Single substitutions in a minibinder against a rhodanese domain-containing protein

A phenylalanine in a loop near the N-terminus was the most distinctive residue of the binding site on the target, a rhodanese domain-containing protein from Betaproteobacteria. A minibinder of 91 residues was varied against this site. All structures and binding effects described here were predicted by computation, and none was measured in the laboratory.

Target sequence: MSGSLFAAGDVETPASLAGGKVIPVQEAAKLAEKKAATFIDTRSVVNFGKGHVPGAKAVAYKEKSDKTPNFDASQDAFDLSKLPADKGAKIVFYSDGPTGWKSFKAAVTAVKAGHKDVNYMRDGWTEWTAKGLPVEQ

Starting binder sequence: MKKLNPIKYKVGGQERVVYGTDEEKEQFEEFFDLADDLVEQLRNGLKTSGQRKEARKDLRLIKEQKKGFSPKLRKVASKLFRIVLELFLKV

Predicted structure:
């Protein structure tokens, strides 16, 4: 009967990020190739182990909040101490794609914490692998 | 004395609670997180045969995880699993 979500909210994340940028997979791929950004994989450790962006750091976002732009971050857990200490460092957050909220929420949290160069690869791991880009295990 | 904790989860926007030990809470939250991730992946669309194969493996993984739950938790997990299975069969 119902196509019920596990949590309430939108199906897809916003196409914009206040205080940061949404970047396409091709732009992120160039950054990864040049080692010009810190890539943060916000997916589960299980999914990280199956494959991830070369050089990405696993910093899982523990999501319990609704999937909405105004989510309640106090319901979630994300270890900000795992991000670069330099608030000016270029960071790229990703998860599975536009229907995966973990990286959007992580990016919002990072902007709120004062990070100045927050980039959200919204099309995520699904698009990365569909385009045949390099992977690491 | 065993300490029982509330295990909160959401289905269709409604918060629900079941009680369990710390270990049961950890196991259920892991199950729920993987199930929720799989729903998000299925809604995004499976673009390659490899992605569908991985989704099938993930579906089997969470099916196996729920077998280890206590009867009360297993009933809840089975309802959630059915939602994911139905979505997988549609894509």
């Amino acid at each position: 009967m119902s196509g019920s979500l596990f949590a309430a909210g939108d199906v897809e994340t916003p196409a914009s990020l206040a205080g940061g940028k949404v970047i396409p997979v091709q732009e992120a791929a160039k950054l990864a190739e040049k080692k010009a950004a810190t890539f943060i994989d916000t997916r589960s450790v299980v999914n990280f182990g199956k494959g991830h962006v070369p050089g990405a750091k696993a910093v899982a976002y523990k999501e319990k909040s609704d999937k909405t732009p105004n989510f309640d971050a106090s319901q979630d857990a994300f270890d900000l101490s795992k991000l670069p200490a330099d608030k000016g460092a270029k960071i790229v957050f990703y998860s599975d794609g536009p229907t995966g909220w973990k990286s959007f929420k992580a990016a919002v949290t990072a902007v709120k914490a004062g990070h100045k160069d927050v980039n959200y690869m919204r099309d995520g791991w699904t698009e990365w692998t569909a385009k045949g880009l390099p992977v690491e295990q | 004395m065993k300490k029982l904790n509330p295990i909160k989860y959401k289905v269709g926007g409604q918060e629900r609670v079941v009680y369990g030990t710390d270990e049961e809470k950890e196991q259920f939250e892991e199950f729920f997180d993987l199930a929720d991730d799989l729903v998000e992946q299925l809604r995004n669309g499976l673009k390659t045969s490899g992605q569908r194969k991985e989704a099938r493996k993930d579906l089997r993984l969470i099916k196996e995880q729920k077998k280890g739950f206590s009867p009360k938790l297993r009933k809840v997990a089975s309802k959630l699993f059915r939602i994911v299975l139905e979505l997988f069969l549609k894509v």

In the starting model, that phenylalanine, F6, lay against side chains from the binder's first and third helices. The first helix also presented acidic residues to the target's K64, K67 and K102, while the second helix faced its K50. Each variant was compared with its parent, the best design up to that point.

Substituting K to W at position 10 was judged a heavy loss for predicted binding. In the parent, this lysine on the binder's first strand formed a salt bridge with the target's D66. The variant could not be placed reliably on the target, so its contacts are unknown, although a bulky, neutral indole cannot supply that charge pairing. The parent was kept.

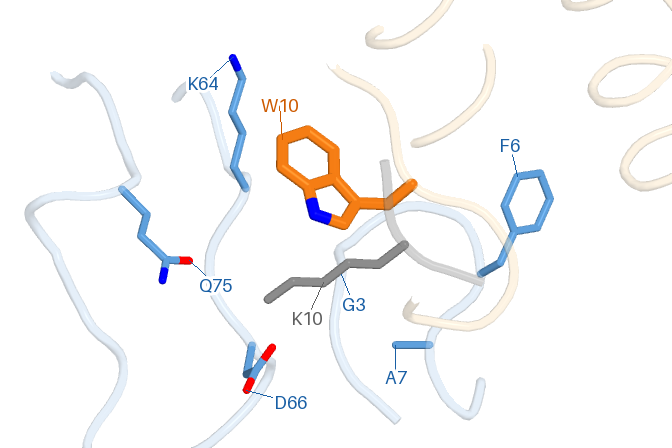
The K to W substitution at position 10 near the target's F6, A7, K64, D66 and Q75, with the old side chain in gray, the new one in orange and target residues in blue. Here and below, any dashes link polar atoms that lie close in one sampled model; the description keeps to bonds found in a majority of the models.

The prediction for N to Q at position 44, in the first helix, was a gain in binding. Asparagine had rested only against the target's T99. Glutamine, longer by a methylene group, lay along G97, P98 and T99 and hydrogen-bonded to T126 and the backbone of G97, which suggests that reach mattered. Elsewhere, the binder's G12 and G13 gained backbone hydrogen bonds with the target's F6. This variant became the parent.

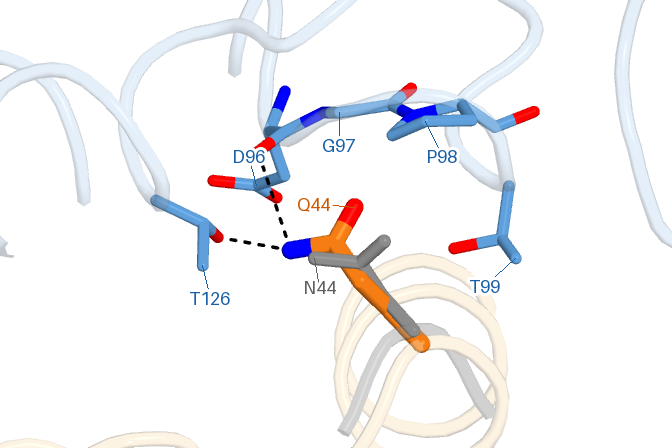
The N to Q substitution at position 44, with the target's G97, P98, T99 and T126.

The variant with P to K at position 6 behaved as an improved binder in the model. Neither residue at this first-strand position made lasting contact with the target, so the contacts do not explain the gain. Lysine restores the backbone NH that proline lacks and may have suited the strand better. The substitution was carried forward alongside Q44.

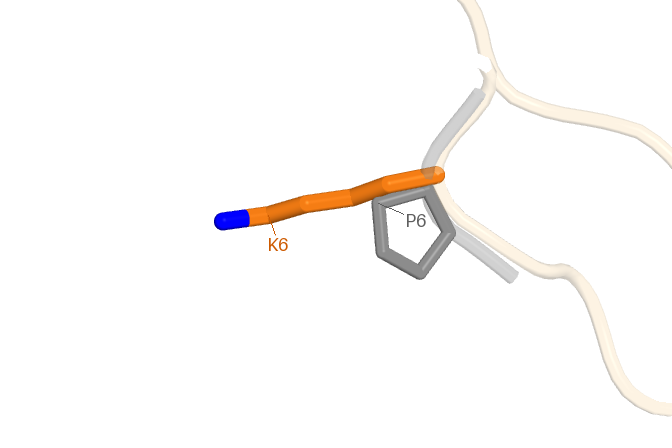
The P to K substitution at position 6, with no target residue close enough to be drawn.

In this parent, F to K at position 32 sharply reduced predicted binding. The first-helix phenylalanine had packed against the target's F6. Lysine instead hydrogen-bonded to the backbone of the target's E63, and the binder's G12 lost its backbone bonds to L5 and F6. A polar contact was apparently poor compensation for an aromatic wall beside F6, and the variant was discarded.

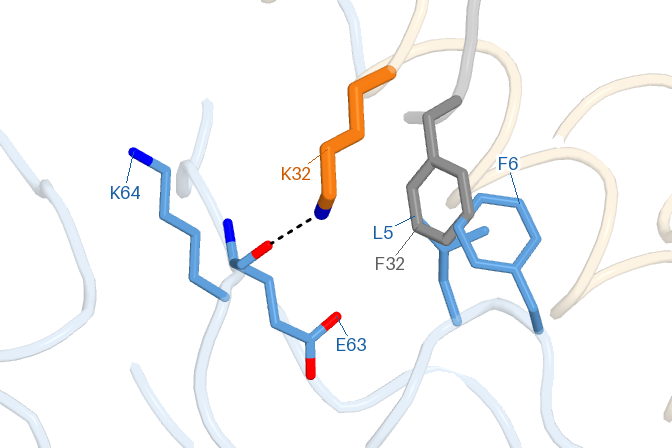
The F to K substitution at position 32, with the target's L5, F6, E63 and K64.

Introducing D to L at position 58 loosened the modelled grip on the target. The aspartate, in the second helix, had formed a salt bridge with the target's K50, whereas leucine only grazed V46, N47 and K50. It seems to have given up the charge pair without finding useful hydrophobic packing, and D58 was retained.

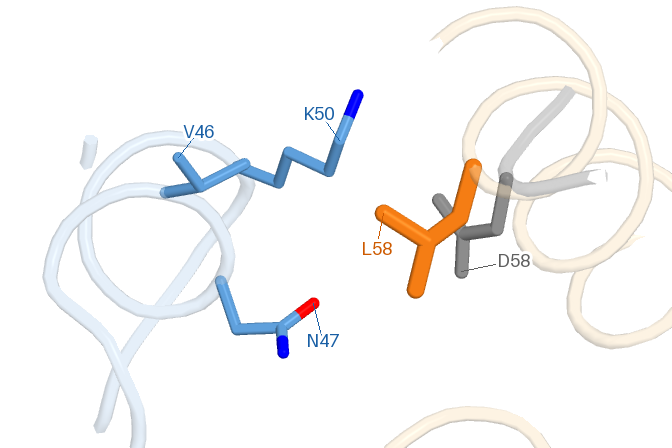
The D to L substitution at position 58, with the target's V46, N47 and K50.

Substituting Q to R at position 41 was judged favorable for predicted binding. This first-helix glutamine had packed against the target's D96 and hydrogen-bonded to it. Arginine kept the packing and formed a salt bridge, a plausible advantage opposite a carboxylate. The gain came even though the binder's Q44 lost its hydrogen bond to T126 and its K47 lost a salt bridge to E127. The new parent carried K6, R41 and Q44.

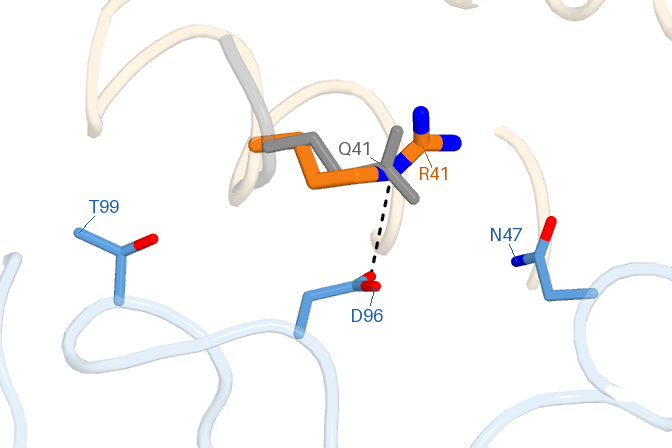
The Q to R substitution at position 41, with the target's N47, D96 and T99.

The prediction for I to V at position 7 was a loss of binding. Neither side chain at this first-strand position engaged the target steadily, although the binder's E40 lost its hydrogen bond to the backbone of the target's W101. No direct contact accounts for the result, and isoleucine stayed.

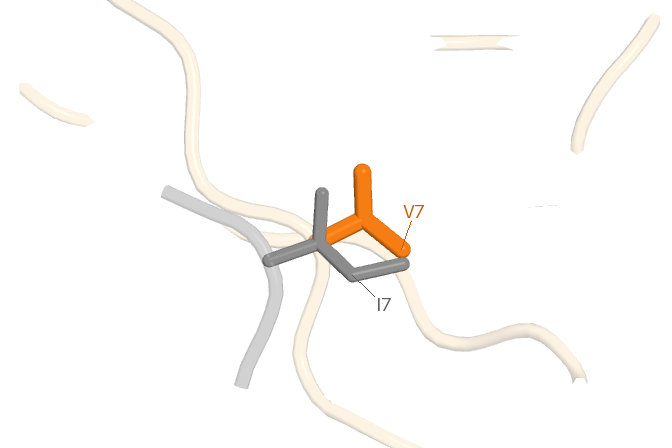
The I to V substitution at position 7, with no target residue near enough to be shown.

The variant with R to N at position 43 behaved as a weaker binder in the model. From the first helix, arginine had packed on the target's V11 and hydrogen-bonded to the backbone of its G3. Asparagine touched the target's V11 and T99 but lost the bond to G3, probably because it was too short to reach that part of the N-terminal loop. It was not adopted.

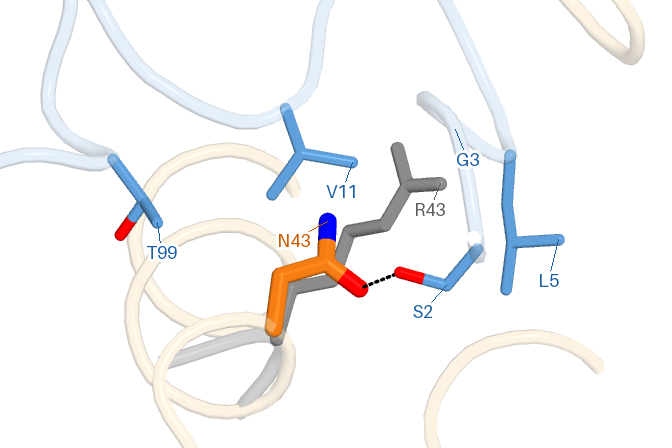
The R to N substitution at position 43, with the target's G3, L5, V11 and T99.

In the first helix, K to D at position 25 reduced predicted binding. Neither residue held a stable contact with the target. Other contacts shifted in both directions, with the binder's V11 gaining a backbone bond to the target's F6 and its G13 losing one. The cost of this charge reversal remained unexplained, and the parent stood.

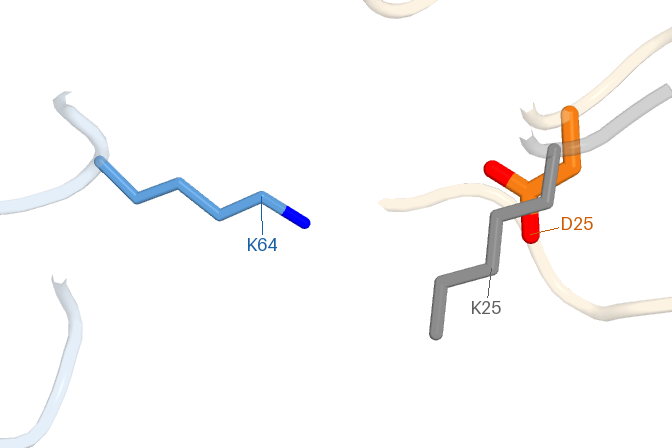
The K to D substitution at position 25, with the target's K64.

Introducing D to A at position 33 greatly loosened the modelled grip on the target. The first-helix aspartate had formed a salt bridge with the target's K102, and alanine made no persistent contact in its place. The binder's D37, which also paired with K102, was apparently not sufficient alone. The variant was rejected.

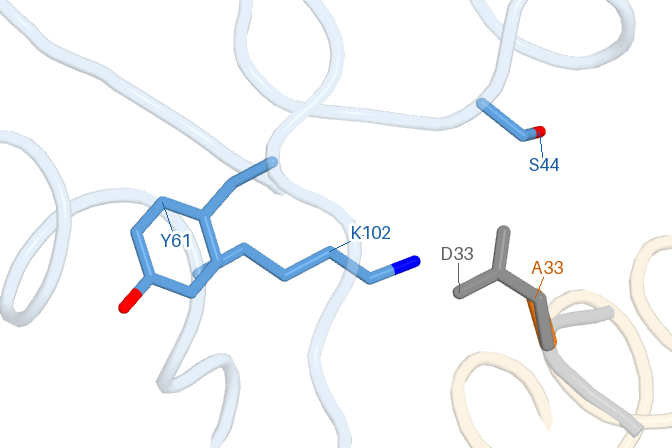
The D to A substitution at position 33, with the target's S44, Y61 and K102.

Substituting D to Q at position 58 was judged a severe loss for predicted binding. Glutamine merely brushed the target's N47 and K50 where aspartate had formed its salt bridge, and the binder's R41 stopped packing on D96. Since both a polar and a hydrophobic replacement fell short, the negative charge was the likely requirement. D58 again remained.

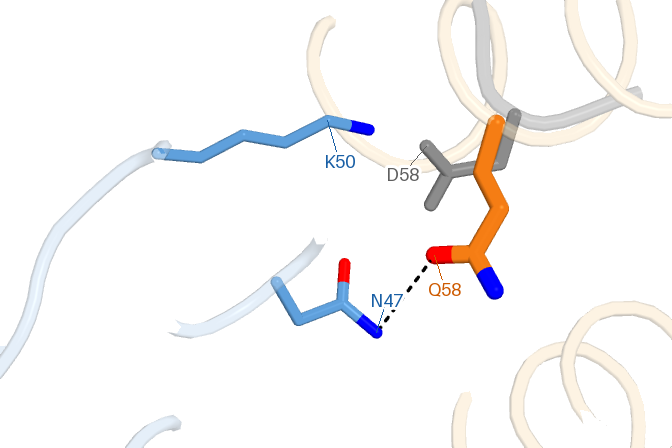
The D to Q substitution at position 58, with the target's N47 and K50.

The prediction for L to I at position 34 was a large loss of binding. Leucine had packed from the first helix against the target's V46, but its isomer kept no regular contact. Isoleucine branches closer to the backbone and is somewhat less favorable in a helix, so shape appears to have mattered beyond hydrophobicity. Leucine was kept.

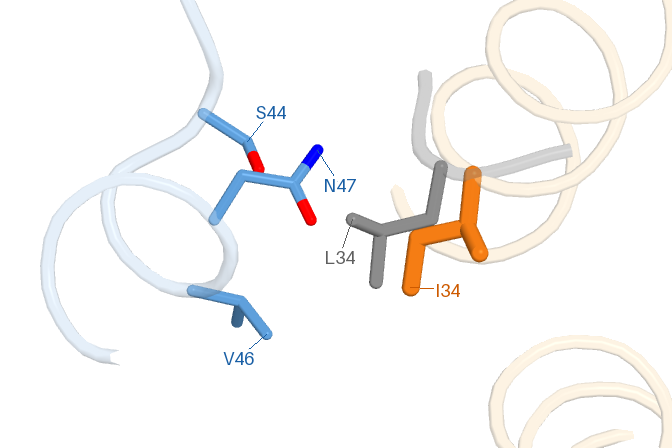
The L to I substitution at position 34, with the target's S44, V46 and N47.

The variant with L to A at position 80 behaved as a badly compromised binder in the model. The third-helix leucine had packed on the target's F6, whereas alanine lost touch with the target, presumably leaving a gap beside the ring. The binder's K10 also lost contacts with A7, K64 and Q75. The parent was unchanged.

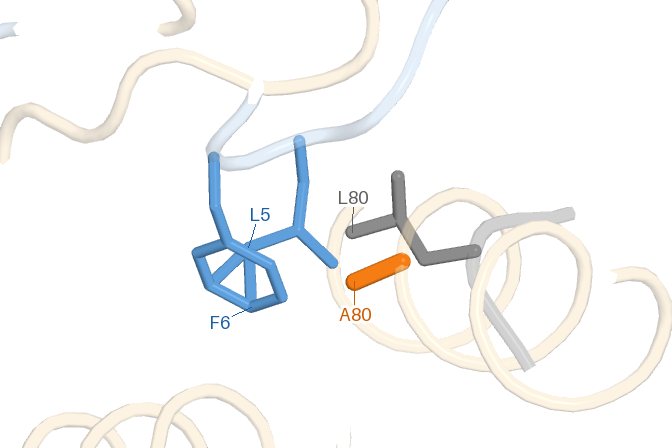
The L to A substitution at position 80, with the target's L5 and F6.

In the first helix, A to H at position 35 strongly reduced predicted binding. Alanine had made only light contact with the target's F6 in the parent, and the histidine variant yielded no trustworthy bound arrangement. A larger, polar ring may have crowded the space that F6 occupied, but no contacts were available to confirm this. Alanine was retained.

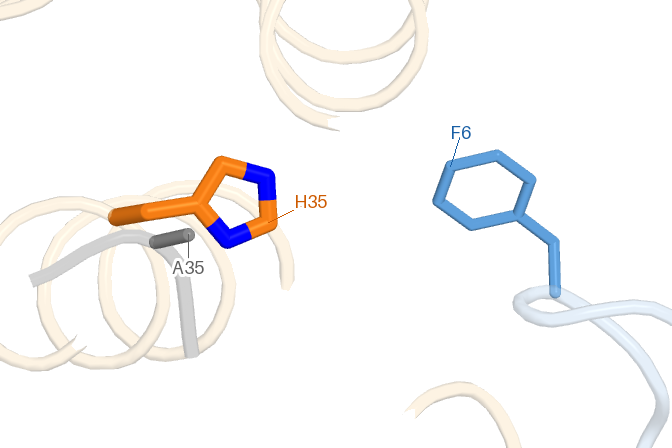
The A to H substitution at position 35, with the target's F6.

Introducing L to Y at position 80 greatly weakened the modelled hold on the target. Tyrosine packed on the target's L5 instead of F6, and the binder's G12 lost its backbone bonds to both. Together with the alanine result, this suggests that the position needed a side chain fitted to F6, with neither a much smaller nor a bulkier one serving. L80 stayed.

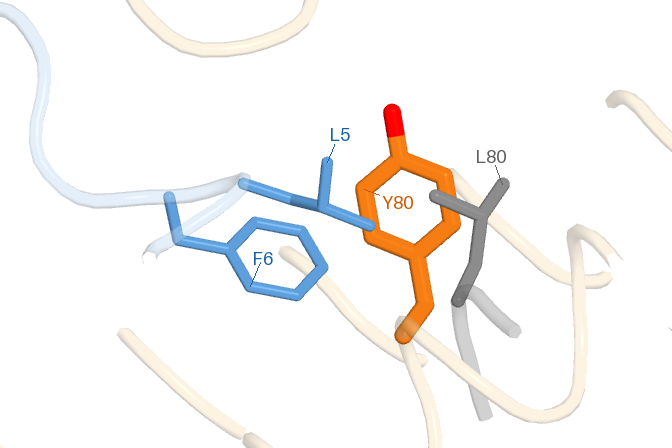
The L to Y substitution at position 80, with the target's L5 and F6.

Substituting D to S at position 33 was judged a major loss for predicted binding. Serine still reached the target's K102, but through a hydrogen bond in place of the salt bridge. As alanine had also fared poorly, the charge pairing was probably what made aspartate valuable. The variant was set aside.

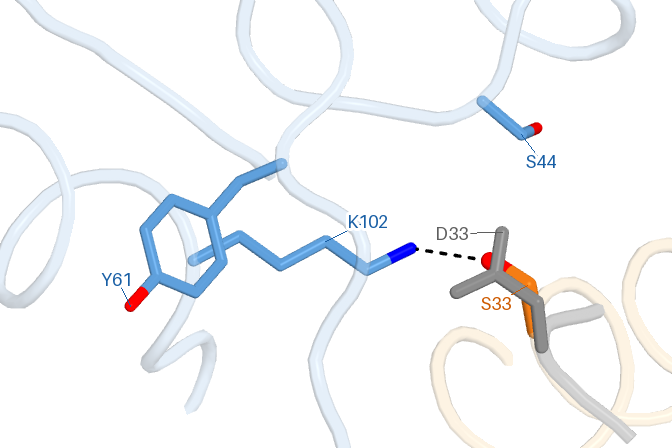
The D to S substitution at position 33, with the target's S44, Y61 and K102.

The prediction for V to L at position 11 was a decline in binding. The first-strand valine had only skimmed the target's L5 and F6, while leucine packed on F6 and made a backbone hydrogen bond with it. However, the binder's K10 and E40 lost hydrogen bonds to the target's Q75 and W101, respectively. Closer local contact may have come at the expense of the wider fit, and valine was kept.

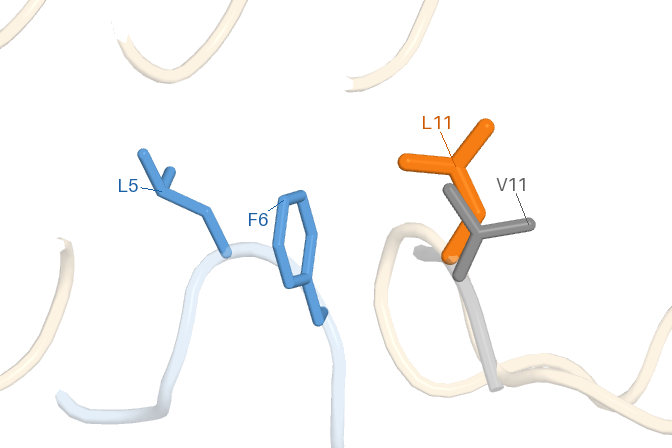
The V to L substitution at position 11, with the target's L5 and F6.

The variant with L to K at position 61 behaved as a much poorer binder in the model. Both side chains made only marginal contact with the target's V46 from the second helix, so the direct contacts say little. A charge here may have disturbed packing between the binder's helices or sat poorly near that valine. It was not carried forward.

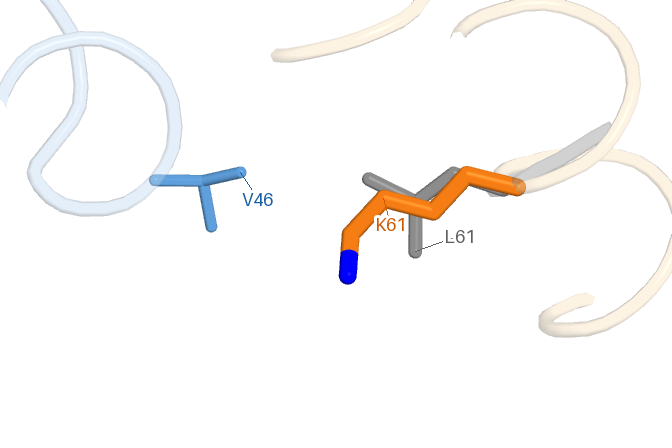
The L to K substitution at position 61, with the target's V46.

In the parent carrying K6 and R41, reverting Q to N at position 44 reduced predicted binding. Both residues now simply packed on the target's T99, so the hydrogen bonds first seen with glutamine could not fully explain its advantage. With asparagine, the binder's E40 lost contacts with K67 and W101, hinting at a subtler effect on how the helix sat. Q44 was retained.

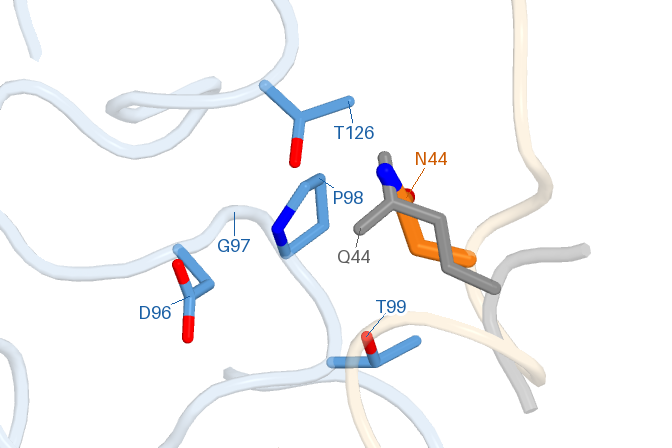
The Q to N substitution at position 44, with the target's G97, P98, T99 and T126.

The best design therefore combined N to Q at position 44, P to K at position 6 and Q to R at position 41. It was predicted to bind far better than the starting design, with a confidently modelled interface.

Final binder sequence: MKKLNKIKYKVGGQERVVYGTDEEKEQFEEFFDLADDLVERLRQGLKTSGQRKEARKDLRLIKEQKKGFSPKLRKVASKLFRIVLELFLKV

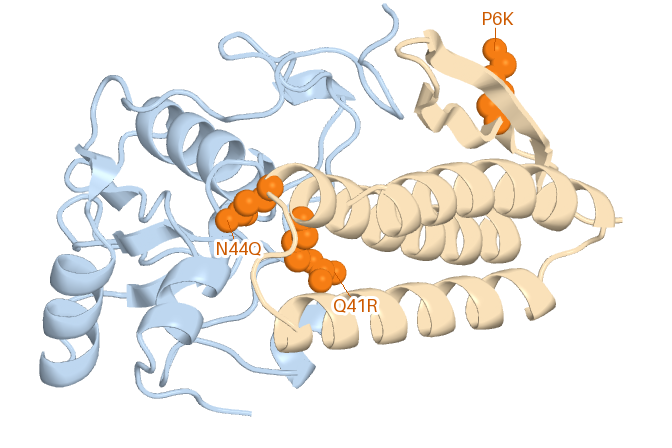
The whole final complex, with the target in pale blue, the binder in pale orange and the side chains that differ from the start as orange spheres.

Taken together, the predictions favored a closely fitted hydrophobic pocket for the target's F6, with phenylalanine at binder position 32, leucine at 80 and a small residue at 35. The binder's V39, I83, V84 and L87 completed the packing around L5 and F6, and its G12 and G13 bonded to that loop's backbone, although none of these was varied. Leucine was preferred at 34, against the target's V46, and at 61 nearby.

Around this pocket, the predictions favored complementary charges: binder K10 opposite the target's D66, R41 opposite D96, D33 opposite K102 and D58 opposite K50. They also preferred the longer side chains of the binder's R43, reaching the target's G3, and Q44, resting on T99. Away from direct contact, they favored the binder's K6, I7 and K25 for reasons that remained unclear. The changes to avoid, on this computed evidence, were neutralizing the paired charges, placing charge or extra bulk beside F6, shrinking its pocket wall, and assuming that similar hydrophobic residues were interchangeable.